# A nanobody against a Paraburkholderia cupin domain protein

Target, a cupin domain-containing protein from Paraburkholderia: MQLLSMTPRIFKSPQPADFSAFSPVPQPVGQPVTQTRSTSESVPAPGMQVGIWEATPGVWHRQVTKREYSYFIEGHCFFTPYDGEPIEIKAGDSVFFPENSLGIWDIREVTRKAYLIMD

Starting nanobody: EVQLVESGGGLVEAGGSLRLSCVASGLRSSDATLAWFRQVPGQEREFVSHILLRDDSTYYADSVKGRFTISRDNAKNAMYLQMNELKPDDTAVYYCAAIVPVDDEGYYDDVLIFWGQGTQVTVSS

A model of the two together, with the target as the first chain:
């Protein structure tokens, strides 16, 4: 293993050009229609992904397929597991999503999070 | 194309049982989830139960735990909902659903939800 592969990697605060284009969620629930965009960074670990995700207000169904830890940088939203109560999330909160979490996102204010996905 | 066809609804007295069936065709992802939802007129669809195709893990809404059982038969591309100890509050149109990840790489996924046309379950008191 080379020493350079063990060097910490900094991810600077993203500029607009670092994000993908906004895309509408595929099956929104009513209006407004949530748009999402993200950065995506390669890391030298199979099955791991890090990035910044951003969503505009709206409601839609979502599956969190892989285990995910997310820190919410800004915004206000709810995630309601199909088999549970709504989880209110505000800026400064962190959430761990177990593998195959299914539910409904309800984005009340433009929301941005830093995420780590673990396979 | 994913297609879902429900059957097995009907009229039953309180305390009775029904078994709903859903035949799913065109479903190609092993990461998909099959689910039952129900809807009373004027209300939003309510989650009832789902089963993950990857490992057959099952989940139930609290209102049906212990009374309803979800299962599937791979050979027939079918999913079932066994409903026991039915109550008048279980009266609804029951929908089969397939919840399919847009991206199989397992990260940051949106889903597409495919719905059946529904089957009426009516529980008389």
């Amino acid at each position: 293993m080379q020493l350079l592969s063990m060097t910490p990697r900094i991810f600077k605060s993203p500029q607009p050009a670092d994000f993908s284009a906004f895309s509408p969620v595929p099956q929104p629930v009513g209006q407004p229609v949530t748009q999402t965009r993200s950065t995506s960074e390669s890391v030298p670990a199979p099955g791991m992904q890090v990035g910044i995700w951003e969503a505009t207000p709206g409601v839609w169904h979502r599956q969190v397929t892989k285990r995910e830890y997310s820190y919410f940088i800004e915004g206000h939203c709810f995630f309601t597991p199909y088999d549970g109560e709504p989880i209110e999330i505000k800026a400064g909160d962190s959430v761990f999503f177990p593998e195959n979490s299914l539910g409904i996102w309800d984005i009340r204010e433009v929301t941005r999070k830093a995420y780590l996905i673990m396979d | 194309e994913v297609q879902l066809v429900e059957s097995g609804g009907g009229l039953v007295e309180a305390g009775g049982s029904l078994r709903l069936s859903c035949v799913a065709s065109g479903l190609r992802s092993s990461d998909a989830t099959l689910a039952w939802f129900r809807q009373v007129p004027g209300q939003e669809r309510e989650f009832v139960s789902h089963i993950l195709l990857r490992d057959d893990s099952t989940y139930y809404a609290d209102s049906v735990k212990g009374r309803f059982t979800i299962s599937r038969d791979n050979a027939k591309n079918a999913m079932y909902l066994q409903m026991n100890e039915l109550k008048p509050d279980d009266t609804a149109v029951y929908y089969c659903a397939a919840i399919v990840p847009v991206d199989d790489e397992g990260y940051y996924d949106d889903v597409l939800i495919f719905w059946g046309q529904g089957t009426q379950v009516t529980v008389s008191s």

Numbering is sequential along each chain and follows no antibody scheme. The site includes the target's strand from Trp60 to Gln63, loops around Pro26, Thr65 and Asp83, and a patch at Asn100 and Leu102. The binder meets it with CDR3, CDR2, CDR1 and some framework. All structures and outcomes here are computed, so real binding may differ.

Each mutant is made from, and compared with, the reference: the best design so far, initially the starting nanobody.

## CDR3 and the Asn100 patch

Following the changes of aspartate 109 to tryptophan and aspartate 110 to isoleucine, the binder is predicted to bind more weakly. In the reference, Asp109 hydrogen-bonds to the target's Arg62 and Thr65, and Asp110 to its Trp60. The mutant has no reliable pose. Two hydrophobic side chains may be poor substitutes for these polar links.

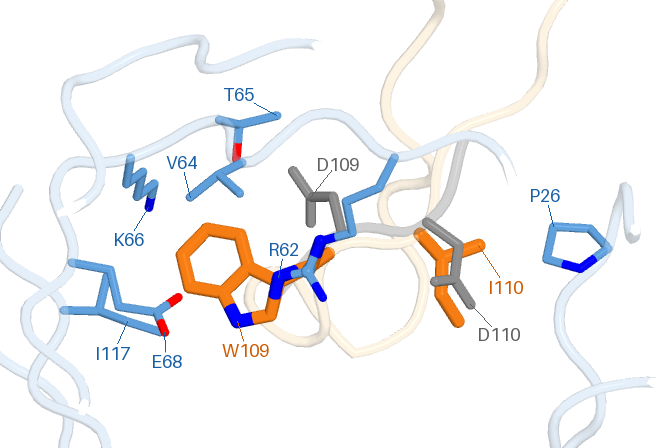
Aspartate 109 to tryptophan and aspartate 110 to isoleucine near the target's Pro26, Arg62 and Thr65, with old side chains gray, new ones orange and target residues blue. In every panel, a dashed line is a polar contact in that particular model; the discussion ignores those that don't recur across predictions.

Changing leucine 52 to tyrosine and tyrosine 108 to phenylalanine leaves predicted binding basically where it is. Tyr52 keeps the contact with the target's Asn100 and adds Glu99. Phe108, lacking a hydroxyl, gives up the hydrogen bond to the target's Lys113 and moves from Trp53 and Arg62 to Thr36 and Arg37. Gains and losses may cancel, and neither change is kept.

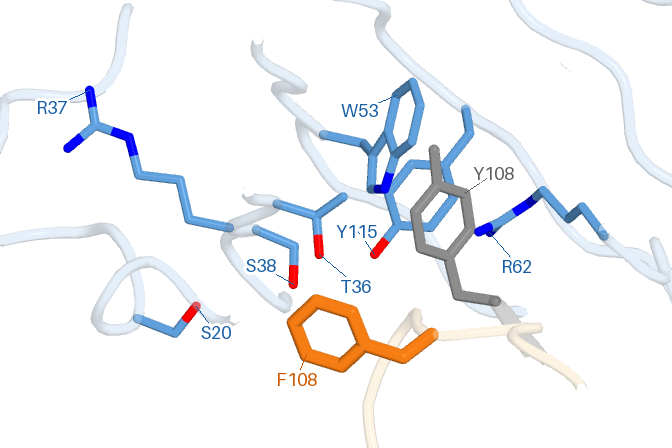
Tyrosine 108 to phenylalanine, with the target's Thr36, Arg37, Trp53 and Arg62.

With leucine 52 to glutamine and aspartate 110 to glycine, the binder's modelled hold tightens. Leucine only rests against the target's Asn100, whereas the glutamine amide hydrogen-bonds to both its backbone and its side chain. Gly110 loses the bond to the target's Trp60 but may let CDR3 settle differently: the binder's Val102 now meets Pro26, and its Asp109 bonds to Thr36. Neither change can be credited alone. This mutant becomes the reference.

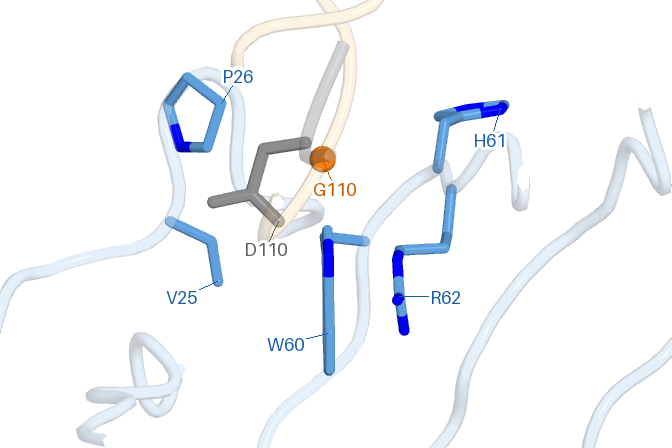
Aspartate 110 to glycine, beside the target's Pro26, Trp60, His61 and Arg62.

## CDR3 along the Trp60 strand and its surroundings

If proline 101 goes to aspartate, the reference is expected to remain by far the better binder. Pro101 lies against the target's Thr65, and without it the model cannot place the binder with confidence. The proline ring probably helps shape CDR3, which a flexible, charged residue would not do.

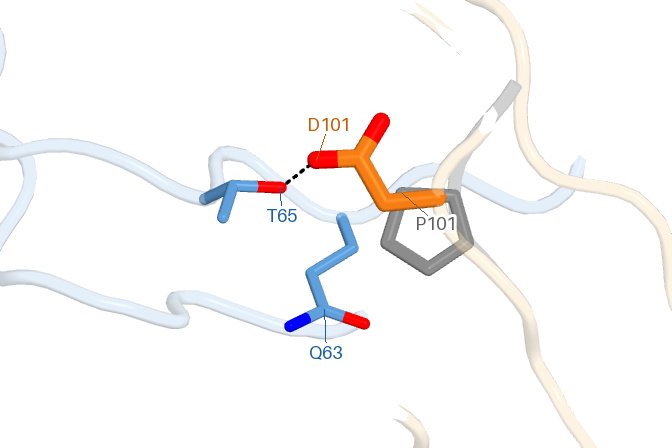
Proline 101 to aspartate, next to the target's Gln63 and Thr65.

Following valine 111 to histidine and isoleucine 113 to lysine, predicted binding is much weaker. Val111 pairs backbone to backbone with the target's His61 and fits against Arg62 and Gln63. Ile113 also covers His61, while its backbone bonds to Gln27. No dependable pose remains, perhaps because this stretch needs branched, nonpolar residues that favor an extended chain.

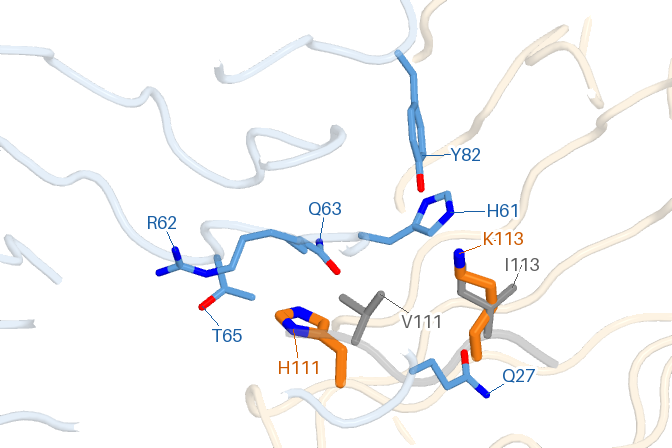
Valine 111 to histidine and isoleucine 113 to lysine, laid onto the reference pose near the target's Gln27, His61 and Gln63.

Tyrosine 107 to lysine does basically nothing to computed binding. In the reference, the ring sits among the target's Trp53, Arg62, Tyr115 and Ile117, with hydrogen bonds to Arg62, Glu68 and Lys113. Lysine merely grazes the target's Ser20 and Ser38. The contacts do not explain why so large a loss costs so little. The reference stays.

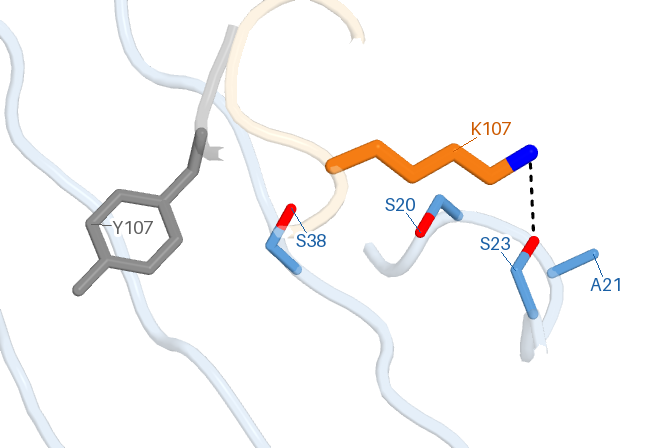
Tyrosine 107 to lysine near the target's Ser20 and Ser38, with the old binder laid onto the new pose.

With glycine 106 to serine and valine 111 to glutamine, the predicted hold loosens sharply, and the binder's placement becomes uncertain. Gly106 has no consistent target contact, though it may help the loop turn. Glutamine puts a longer, polar side chain where valine fits against the target's His61 to Gln63. Either change could be responsible.

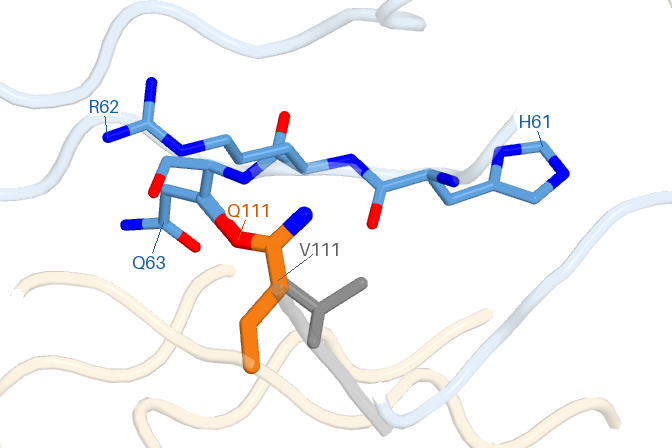
Valine 111 to glutamine, against the target's His61, Arg62 and Gln63.

If tyrosine 107 becomes arginine, the mutant is expected to roughly match the reference, and it is not kept. Arginine leaves the site around the target's Trp53 and only brushes Ser20, Thr36 and Ser38, while the binder's Asp109 loses Thr36. As with lysine, the result suggests that the tyrosine contributes less than its contacts imply.

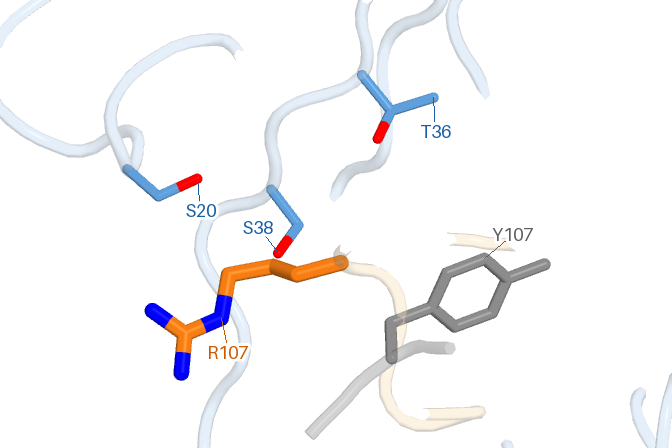
Tyrosine 107 to arginine near the target's Ser20, Thr36 and Ser38, with the old binder laid onto the new pose.

Following proline 101 to arginine and leucine 112 to glycine, the binder is predicted to bind far more weakly. The pair removes side chains that touch the target's Thr65 and Gln27, and no convincing complex emerges. Both charges have now fared badly at 101, consistent with a need for proline, although the added flexibility of Gly112 may contribute.

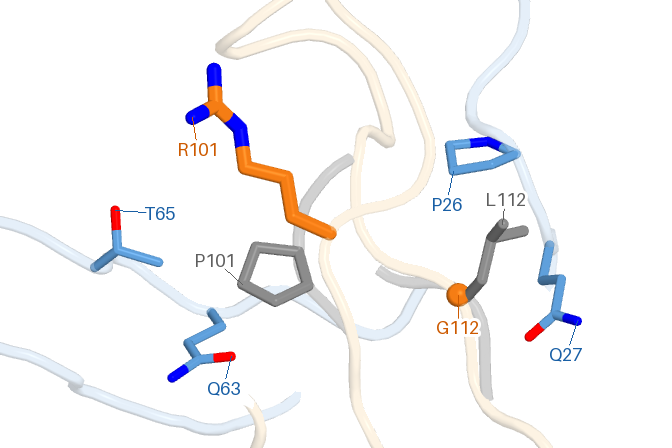
Proline 101 to arginine and leucine 112 to glycine, laid onto the reference pose beside the target's Pro26, Gln27, Gln63 and Thr65.

Valine 111 to tryptophan pushes predicted binding steeply downward. The model finds no settled pose, and this time valine is the only residue replaced, so hydrophobicity alone is not enough. The large indole probably cannot fit against the target's His61, Arg62 and Gln63 while the two backbones stay paired.

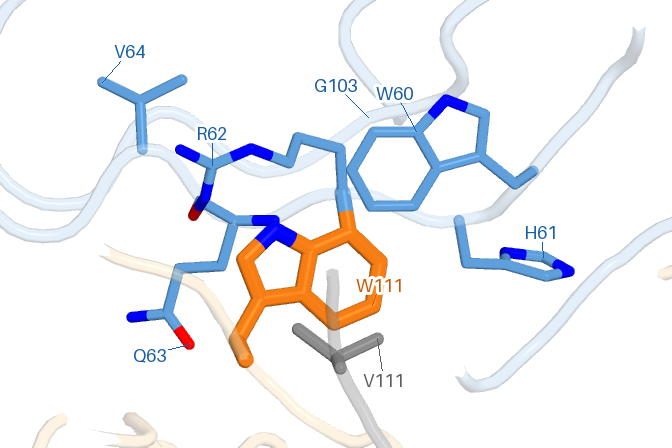
Valine 111 to tryptophan, along the target's Trp60 to Val64.

## The Asp83 loop, CDR2 and CDR3

With tyrosine 59 to histidine and glycine 110 to proline, the modelled hold loosens. His59 adds a hydrogen bond to the target's Asp83, and Pro110 rests on its Pro26. However, the binder's Val102 loses Pro26, its Tyr107 stops packing against Arg62, and its Asp109 loses the bond to Thr36. Proline may restrict a backbone that needs freedom here, though the two changes are not separated.

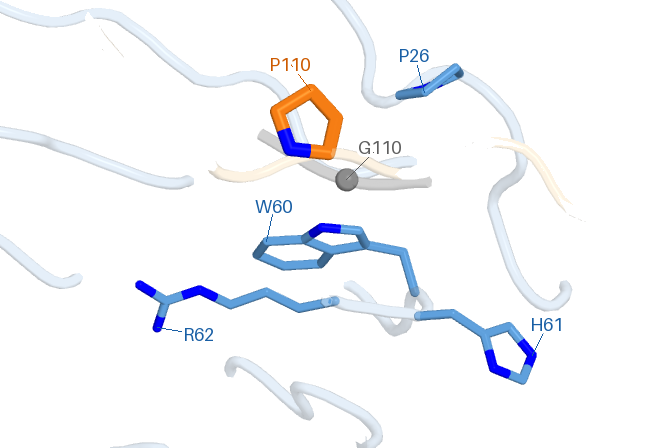
Glycine 110 to proline, with the target's Pro26, Trp60, His61 and Arg62.

If valine 111 goes to glycine and leucine 112 to tyrosine, the reference is predicted to be much the better binder. Glycine strips away the side chain lying on the target's His61 to Gln63, while tyrosine adds bulk where leucine meets Gln27. The pose is unresolved. Smaller may be no better than larger at 111, with the caveat that Tyr112 could share the blame.

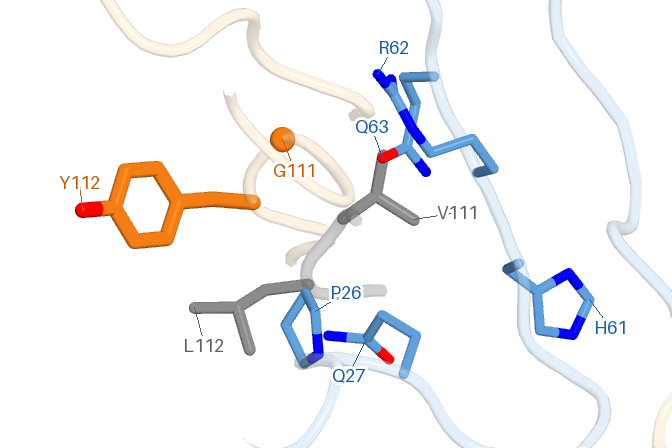
Valine 111 to glycine and leucine 112 to tyrosine, near the target's Gln27, His61 and Gln63.

Following glutamine 52 to serine and tyrosine 107 to tryptophan, expected binding is far weaker, with no trustworthy pose. Serine is probably too short to reproduce glutamine's hydrogen bonds to the target's Asn100. Position 107 tolerates lysine and arginine, but a rigid indole could still crowd the site near the target's Arg62 and Tyr115.

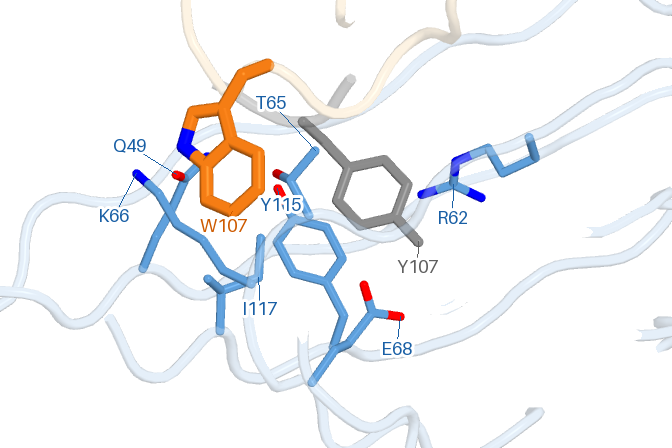
Tyrosine 107 to tryptophan, laid onto the reference pose among the target's Arg62, Glu68, Tyr115 and Ile117.

Tyrosine 108 to aspartate moves computed binding basically nowhere. In this reference, Tyr108 lies on the target's Thr65 and hydrogen-bonds to it and to the Lys66 backbone. Asp108 has only a bond from its own backbone to the target's Arg62. The ring appears dispensable, but the change is not carried forward.

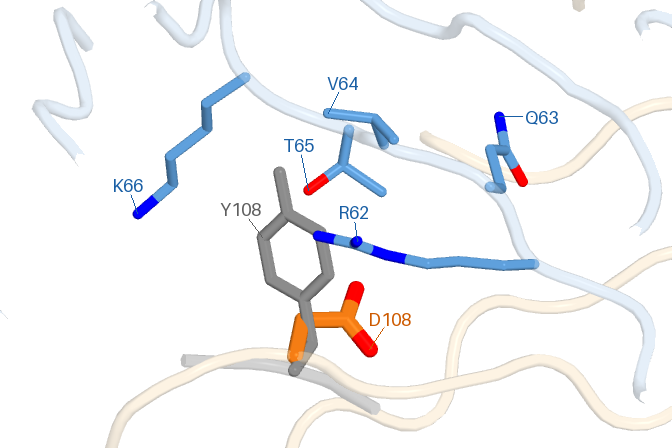
Tyrosine 108 to aspartate, along the target's Arg62 to Lys66.

With tyrosine 59 to lysine, the predicted hold tightens. Tyrosine simply leans on the target's Asp83, while lysine keeps that contact and adds a salt bridge. No other residue changes, so pairing a positive charge with the carboxylate is the likely reason. The mutant becomes the reference.

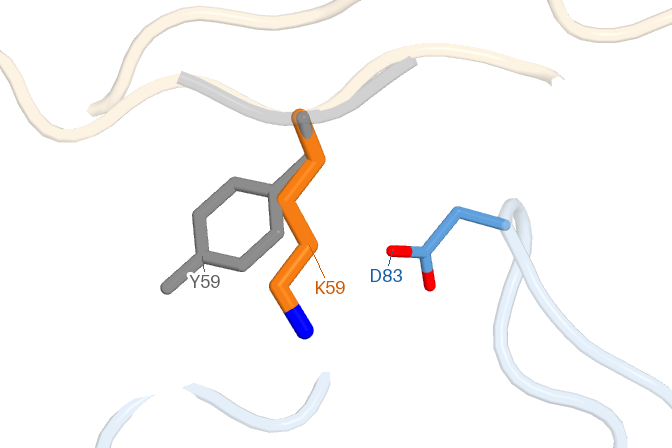
Tyrosine 59 to lysine, facing the target's Asp83.

## CDR1 and the surface from Gln63 to Asn100

If aspartate 31 goes to tyrosine and tyrosine 108 to glycine, the reference is predicted to be outperformed. Asp31 offers only a backbone hydrogen bond to the target's Gln63. Tyr31 keeps it, spreads over Thr65, Lys66, Glu99 and Asn100, and hydrogen-bonds to Glu99. Gly108 vacates the target's Thr65, which gains a backbone bond from the binder's Asp104, while the binder's Tyr107 leaves Trp53. Removing one ring may make room for the other, but neither change is tested alone. Both enter the reference.

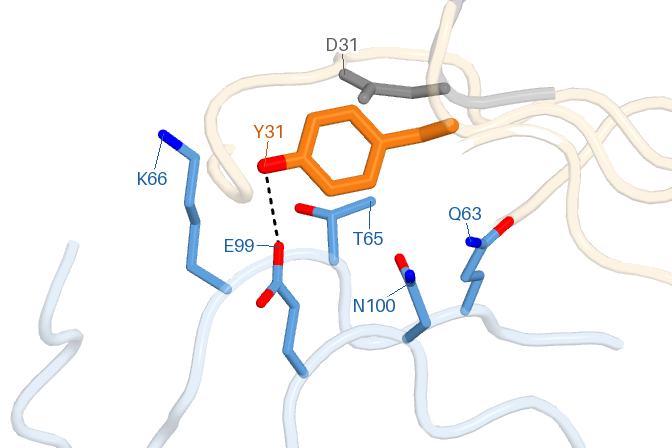
Aspartate 31 to tyrosine, with the target's Gln63, Thr65, Lys66, Glu99 and Asn100.

Following tyrosine 31 to isoleucine and glycine 110 to arginine, the binder is modelled to bind much more weakly. Ile31 keeps none of the ring's contacts. Arg110 hydrogen-bonds to the target's Ser23, Thr36 and Pro24 backbone, but the pose shifts: the binder's Gln52 loses its bond to the Asn100 backbone, and its Ile99 leaves Tyr82. The new bonds apparently do not make up for these losses.

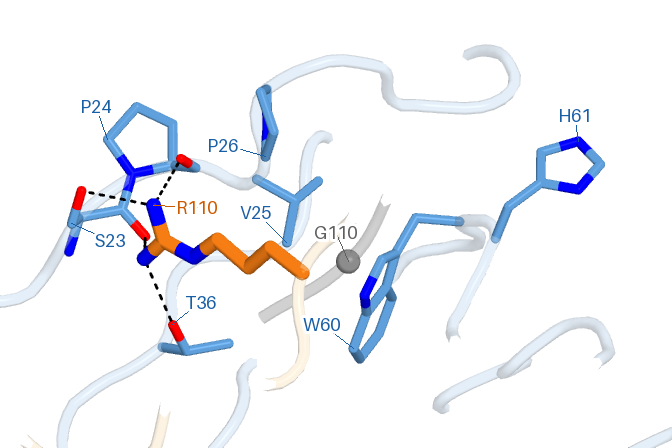
Glycine 110 to arginine, with the target's Ser23 to Pro26 and Thr36.

Together, glutamine 52 to serine and lysine 59 to tyrosine drive predicted binding far downward. Ser52 scarcely reaches the target's Asn100, and Tyr59 touches Asp83 without a salt bridge. The binder's Tyr31 also slips off Asn100. Undoing the earlier lysine gain probably explains part of the drop, and the shorter side chain at 52 may add to it. The reference stays.

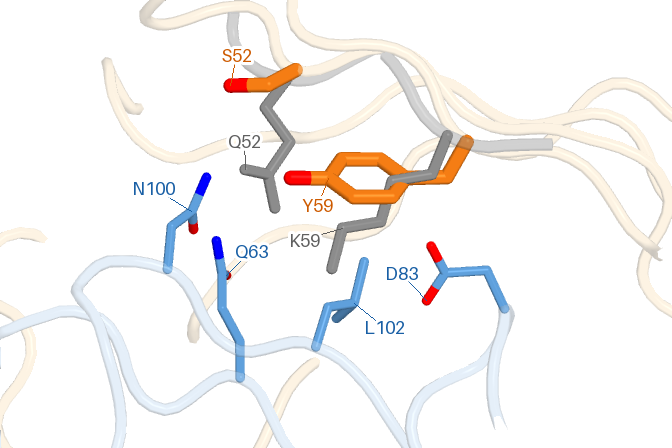
Glutamine 52 to serine and lysine 59 to tyrosine, with the target's Asp83, Asn100 and Leu102.

## What the target wants

The best design carries Tyr31, Gln52, Lys59, Gly108 and Gly110. It is predicted to bind far better than the start, with moderate confidence in the modelled interface.

Final nanobody: EVQLVESGGGLVEAGGSLRLSCVASGLRSSYATLAWFRQVPGQEREFVSHIQLRDDSTKYADSVKGRFTISRDNAKNAMYLQMNELKPDDTAVYYCAAIVPVDDEGYGDGVLIFWGQGTQVTVSS

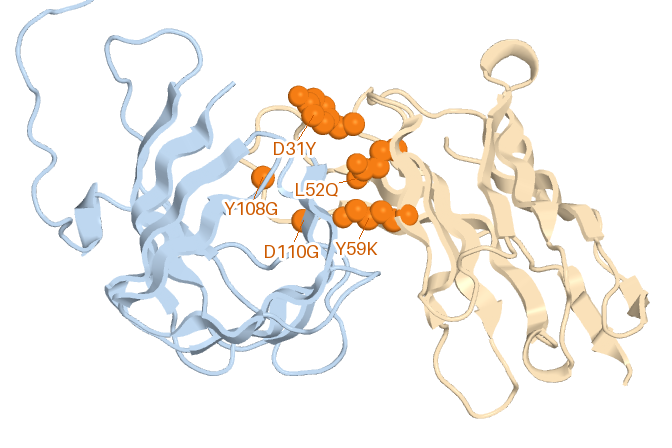
The final complex, with the target pale blue, the binder pale orange and side chains that differ from the start as orange spheres.

The predictions favor a CDR3 that runs along the target's His61 to Gln63, with compact, branched valine at 111 and proline at 101. These two positions and lysine at 59, which pairs with the target's Asp83, have the clearest support from single changes.

From combined changes, the predictions favor glutamine at 52 to hydrogen-bond to the target's Asn100, tyrosine at 31 to cover Thr65, Lys66 and Glu99, and glycine at 110. The binder's Asp109 bridges to the target's Arg62, its Leu112 and Ile113 meet Gln27, and its framework Phe37 and Phe47, never varied, rest on Tyr82. Positions 107 and 108 appear more tolerant, and neither requires a ring.

The predictions argue against bulk at 111 and charge at 101. With less certainty, they also disfavor polar residues or glycine at 111, serine at 52, and isoleucine, proline or arginine at 110.